The target is the putative ISWI chromatin-remodeling complex subunit YPL216W (WAC domain) from Saccharomyces cerevisiae.

Target sequence: ETPWVIKESSERINDYDSDLKKLDFYKRDIFTCEISGKDGLSYFKALKSEEQHREKVRYLLPKELRKAIANFANFSPIRKVGHLVESAFQRFSNRFFIGDTVCLKTIQK

Starting minibinder: MSEEEGLSPAERRARREARRALRYFIQELIIDEIVAAIERHPGRDPAEIVARTLEEYFGLSDLLADPDNLSFLRRLEDRLGFPVFHILQ

Predicted complex (target, then binder):
Amino acid sequence: ETPWVIKESSERINDYDSDLKKLDFYKRDIFTCEISGKDGLSYFKALKSEEQHREKVRYLLPKELRKAIANFANFSPIRKVGHLVESAFQRFSNRFFIGDTVCLKTIQK
Amino acid sequence: MSEEEGLSPAERRARREARRALRYFIQELIIDEIVAAIERHPGRDPAEIVARTLEEYFGLSDLLADPDNLSFLRRLEDRLGFPVFHILQ
């Protein structure tokens, strides 16, 4: 049983682009800023909020930690994203709160 | 106050913020993977690459039911510039 259907070539997708963004769907307040956690945002408001908060991700996840997380994710046998995130959080959160409090100190500073 | 001590409100907030940042970063890694796959295969239908990757990471049967997936799909759609939500129906 095929779990998905490929509907279209890139040409059909291009035809939908501008019209879809005018639809009521993009005005619905069903999205969340994944960085701040603020919910009830419309499509573009959520995108703008994430752009405004992107430096917070770099502050909370220093470069060396981001490299370690990327390596972990790349070699992980876990494929479902929710499980992957939880696995990564368990793997790395104790390291940061024990050996480096950058996440906590950065937030309080 | 006389309640037993646990994690402070500030510590609980910091953990939640760290988890969100981690989820955001991992999702960006997945989006980067999709973009790279499309770029590596210019003769292939990008919608097929997207659908295959989404099935792997999310499972298509539950994809639109979880509000957290909607926000990921929004970021993916904006990054790719085509109507991801319509290729999944």
């Amino acid at each position: 049983e095929t779990p998905w259907v490929i509907k279209e070539s890139s040409e059909r997708i291009n035809d939908y682009d501008s019209d879809l963004k005018k639809l009521d769907f993009y005005k619905r307040d069903i999205f969340t800023c994944e960085i701040s956690g603020k919910d009830g945002l419309s499509y573009f408001k959520a995108l703008k909020s994430e752009e405004q908060h992107r430096e917070k991700v770099r502050y909370l996840l220093p470069k060396e930690l981001r490299k370690a997380i990327a390596n972990f994710a790349n070699f992980s046998p876990i494929r479902k994203v929710g499980h992957l995130v939880e696995s990564a959080f368990q793997r790395f959160s104790n390291r940061f709160f024990i050996g480096d409090t950058v996440c906590l100190k950065t937030i309080q500073k | 106050m006389s309640e037993e001590e646990g994690l402070s409100p500030a510590e609980r907030r910091a953990r939640r913020e760290a988890r969100r940042a981690l989820r955001y970063f991992i999702q960006e890694l997945i989006i980067d993977e999709i973009v790279a796959a499309i770029e590596r295969h210019p003769g292939r239908d990008p919608a097929e690459i997207v659908a295959r990757t989404l099935e792997e990471y999310f499972g298509l049967s539950d994809l639109l039911a979880d509000p957290d997936n909607l926000s990921f799909l929004r970021r993916l759609e904006d990054r790719l510039g085509f109507p991801v939500f319509h290729i999944l129906q």

All structures and outcomes here are computed rather than measured, with each effect judged by comparing predicted interfaces.

Problem: What happens when the binder takes E to W at position 48 and Y to E at position 57?

Solution: Predicted binding is weaker, so the starting sequence remains the working design. In helix 2, W48 finds the target's I6 and E8. E57 still leans on target R79 but loses the tyrosine's hydrogen bond to it, along with a backbone hydrogen bond to V81. Those losses may be the cause, though the second replacement and a shifted pose blur the picture.

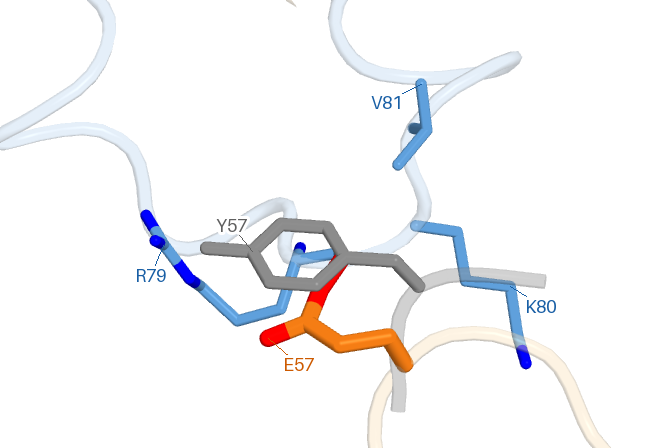
Y to E at position 57, with the old side chain gray, the new one orange and target residues R79, K80 and V81 blue. In every panel, a dashed line is a polar contact in that particular model; only those that persist from model to model count as bonds in the text.

Problem: How does the design fare with D to G at position 62 and D to N at position 78?

Solution: It scores about level, and neither replacement is kept. Position 62, in helix 3, has no lasting contact either way. In helix 4, N78 stays against target L47 and adds hydrogen bonds to R12. The binder also shifts, losing the salt bridge from its R75 to target E50, which may offset that gain.

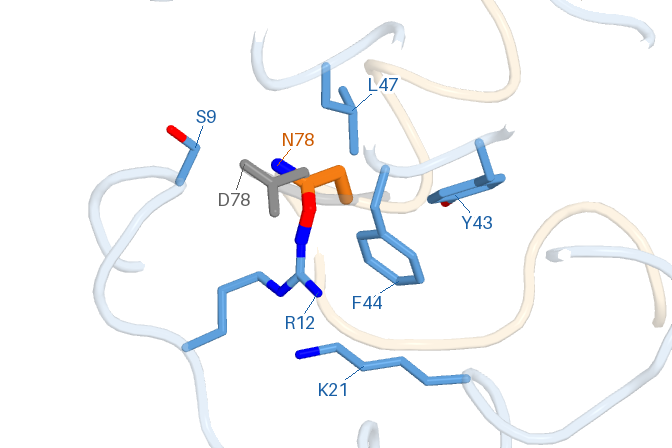
D to N at position 78, near target R12, Y43 and L47.

Problem: What about Q to E at position 27 with Y to R at position 57?

Solution: The modelled interaction gets stronger, and both replacements enter the working design. R57 preserves the backbone bond to target V81 and hydrogen bonds to the backbone of R79, while the binder's E56 gains a backbone bond to target K80. These bonds may outweigh two like-charge pairings: R57 beside target R79, and helix 1's E27 beside target E34. Neither replacement can be credited alone.

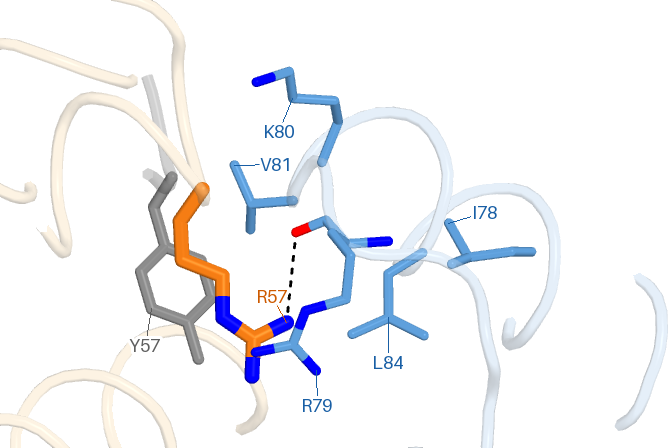
Y to R at position 57, beside target R79, K80 and V81.

Problem: What follows from A to V at position 18 and D to N at position 68?

Solution: This step scores slightly above the working design, and both replacements stay. In helix 1, alanine only grazes target F89, whereas the larger valine rests against F89 and F96. In helix 4, N68 removes a negative charge near target E34. Better hydrophobic packing, less repulsion or both could explain the small gain.

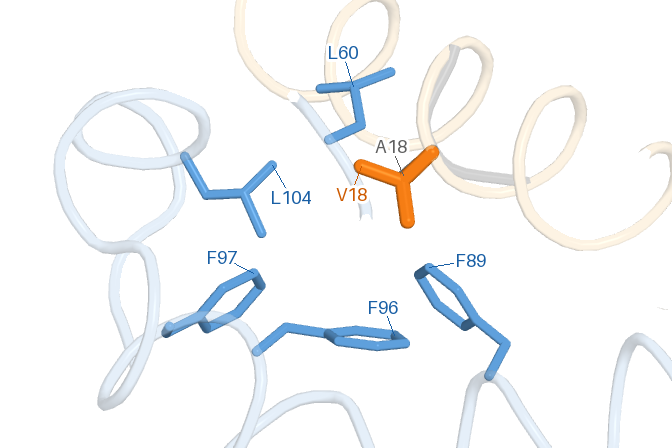
A to V at position 18, among target L60, F89 and F96.

Problem: How do E to A at position 17 and R to Y at position 57 play out?

Solution: Predicted binding hardly changes, so E17 and R57 remain. A17 gives up helix 1's salt bridge to target K56, while the restored tyrosine holds on to target R79 and V81 in a shifted pose. Unless opposing effects cancel, this suggests that the bridge is dispensable and that position 57 accepts either tyrosine or arginine.

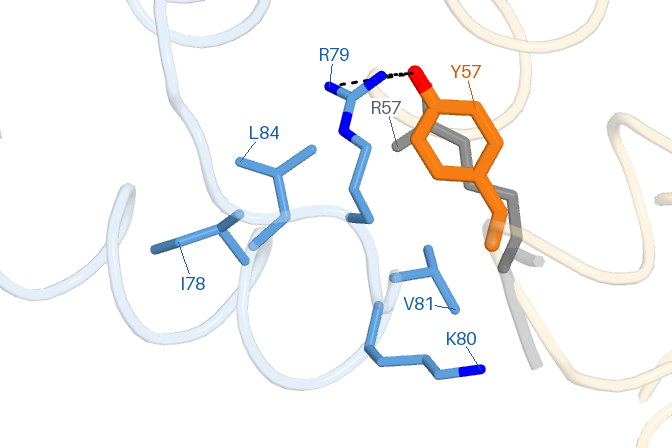
R to Y at position 57, alongside target R79, K80 and V81.

Problem: What does P to G at position 83 do?

Solution: The modelled interaction holds steady, and proline stays. This loop position goes from no stable contact to a backbone hydrogen bond with target E11, perhaps helped by glycine's flexibility. The binder also moves, and its R23 loses a salt bridge to target E34, so the exchange may be even.

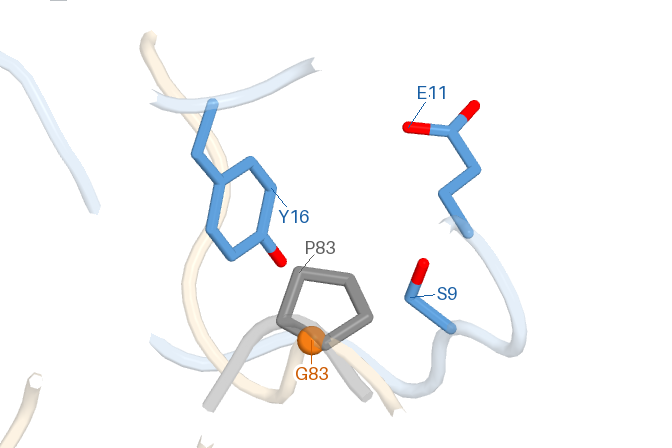
P to G at position 83 near target S9, E11 and Y16, with the old binder laid onto the new pose.

Problem: What is the effect of M to R at position 1?

Solution: The variant roughly ties with the working design and is set aside. At the binder's N-terminal loop, arginine reaches target I107, where methionine has no consistent partner. Chain ends are often mobile, so this contact may be worth little.

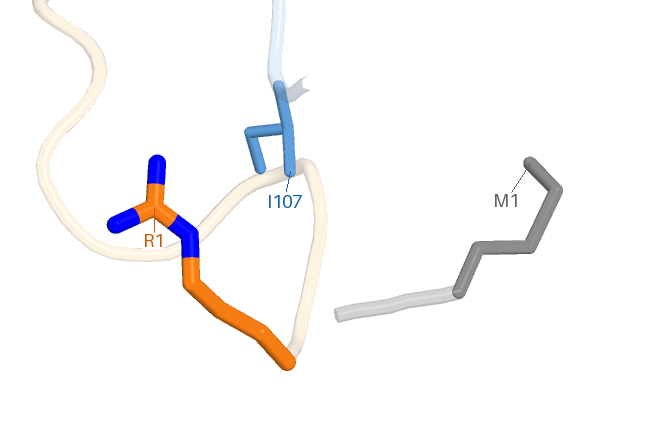
M to R at position 1 near target I107, with the old binder overlaid on the new pose.

Problem: Where do R to K at position 75 and G to N at position 81 lead?

Solution: Predicted binding stays much the same, and neither is adopted. In helix 4, arginine forms salt bridges with target E34 and E50, while lysine keeps only the one with E34. In a loop, N81 settles against target V5 and I13, where glycine merely brushes I13 and D17. The added packing may balance the missing bridge.

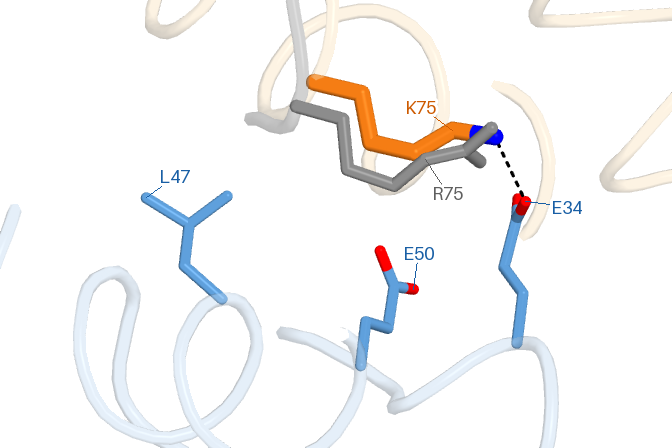
R to K at position 75, facing target E34, L47 and E50.

Problem: What comes of A to R at position 14 and Y to R at position 24?

Solution: The pair scores below the working design and is dropped. Both sit in helix 1. R14 makes new contacts with target Y59, L60 and F97. R24 keeps target I35 and gains a salt bridge to E50, but loses the tyrosine's packing on V57 and hydrogen bond to R54. An aromatic ring plausibly suits this partly hydrophobic patch better, although R14 could share the blame.

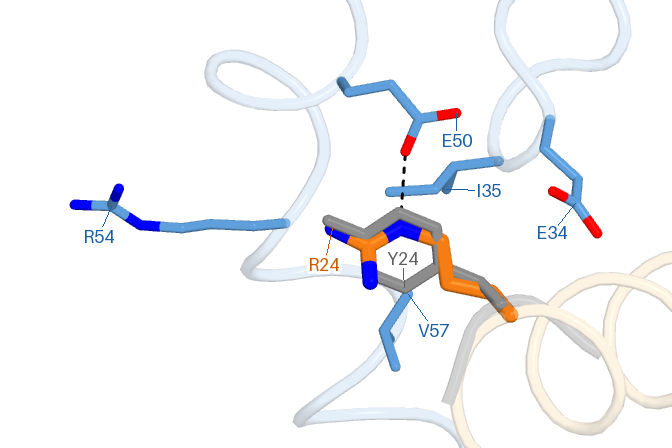
Y to R at position 24, among target I35, E50, R54 and V57.

Problem: How does S to L at position 71 affect the design?

Solution: Predicted binding is stronger, and L71 joins the working design. Serine, in helix 4, touches target E34 and hydrogen bonds to the backbone of T32. Leucine instead nestles among target F31, Y43, A46 and L47 as the pose shifts. This lone replacement earns the credit, probably by covering that hydrophobic patch, though new hydrogen bonds from binder R20 to the target backbone at I35 and S36 may contribute.

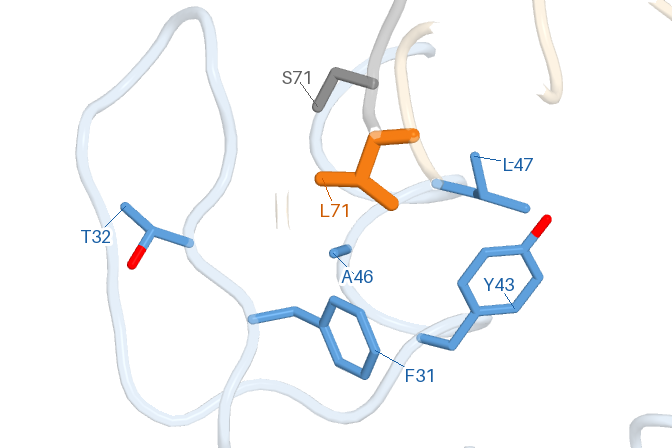
S to L at position 71 among target F31, Y43, A46 and L47, with the old binder superimposed on the new pose.

Problem: What happens with P to Y at position 67?

Solution: The modelled interaction is about as strong as before, so proline remains. From helix 4, proline touches target F25 and I30, while tyrosine touches only F25. The larger ring appears to offer no extra grip.

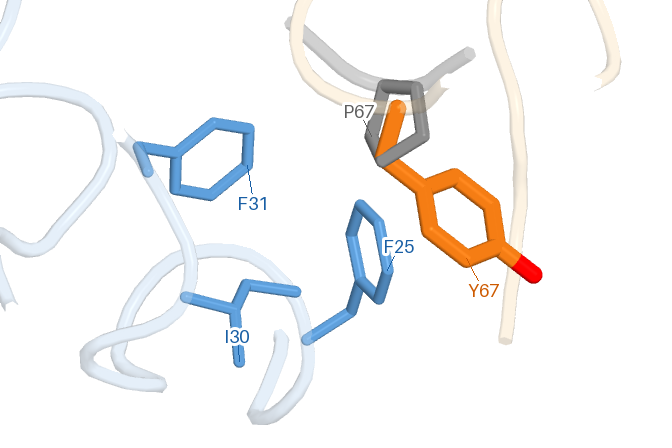
P to Y at position 67, next to target F25, I30 and F31.

Problem: How about A to I at position 21 with F to A at position 85?

Solution: This step scores on a par with the working design and is not carried forward. In helix 1, I21 keeps alanine's contacts with target V57, L60 and L61 and adds I35. In the binder's strand, A85 only skims the target, losing phenylalanine's packing on W4 and I6 and the backbone bond to Y16. The effects may cancel, or both may be small.

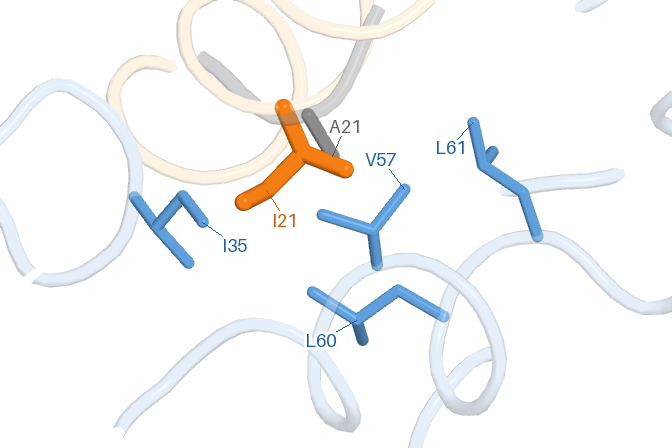
A to I at position 21, among target I35, V57, L60 and L61.

Problem: What results from A to D at position 47?

Solution: Predicted binding is essentially unchanged, and alanine stays. This helix 2 position trades a faint touch on target I6 for contact with W4. A charged carboxylate may have little to gain against that largely nonpolar side chain.

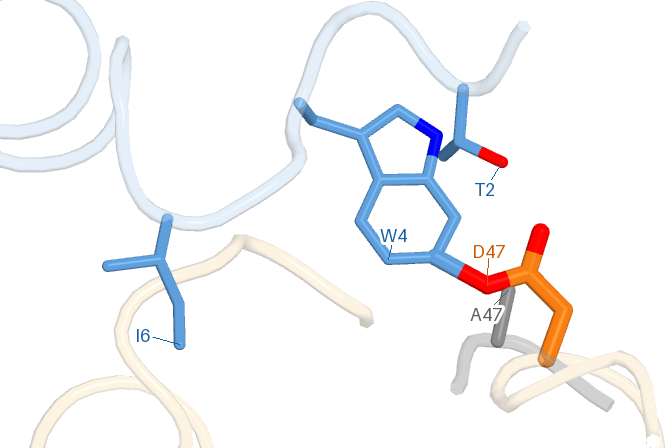
A to D at position 47, near target T2, W4 and I6.

Problem: How does the design respond to E to D at position 17?

Solution: It scores about the same, and glutamate is retained. The shorter acid still forms helix 1's salt bridge with target K56. Together with the earlier alanine step, this suggests a tolerant position.

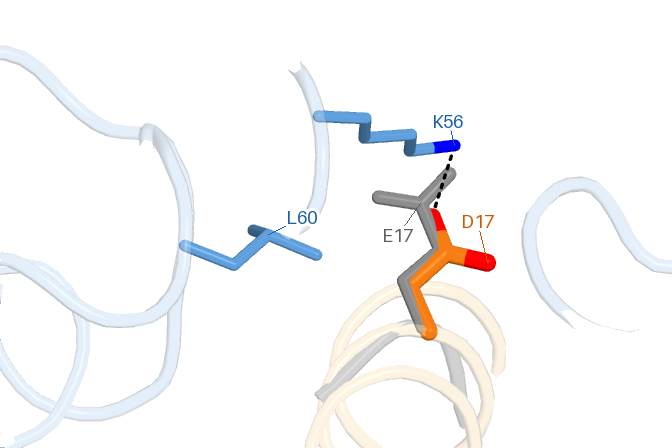
E to D at position 17, beside target K56 and L60.

The best design carries Q to E at position 27, Y to R at position 57, A to V at position 18, D to N at position 68 and S to L at position 71. It scores far above the start, and its interface is predicted with confidence.

Final sequence: MSEEEGLSPAERRARREVRRALRYFIEELIIDEIVAAIERHPGRDPAEIVARTLEERFGLSDLLADPNNLLFLRRLEDRLGFPVFHILQ

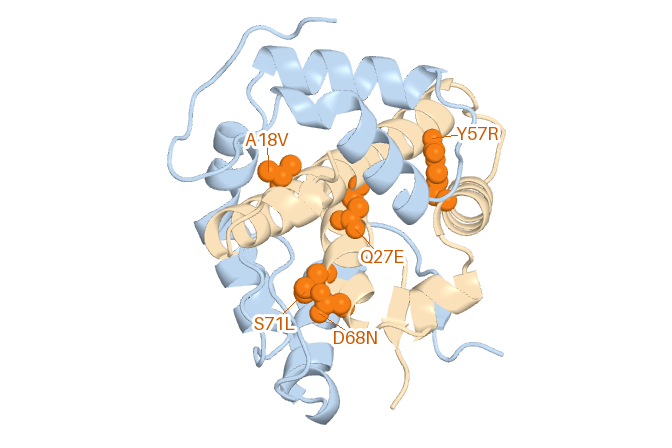
The final complex, with the target pale blue, the binder pale orange and side chains that differ from the start as orange spheres.

The predictions favor a binder that covers this target's hydrophobic patches and surrounds them with polar bonds. On helix 1, nonpolar V18, A21, L22, F25 and I26 meet the target surface that includes L61, I69, V85, F89 and F96, with aromatic Y24 against target I35 and V57. On helix 4, the clearest lesson is leucine at position 71, facing target F31, Y43, A46 and L47. Nearby, a neutral residue at 68 and a positive one at 75 appear to suit the target's acidic E34.

On helix 2, the modelled interface accepts arginine or tyrosine at position 57, each keeping the backbone bond to target V81. Glutamate at 57 and arginine at 24 are best avoided, though each is tested only alongside another replacement. Extra contacts from binder positions 1, 47 and 83 bring no predicted gain by themselves.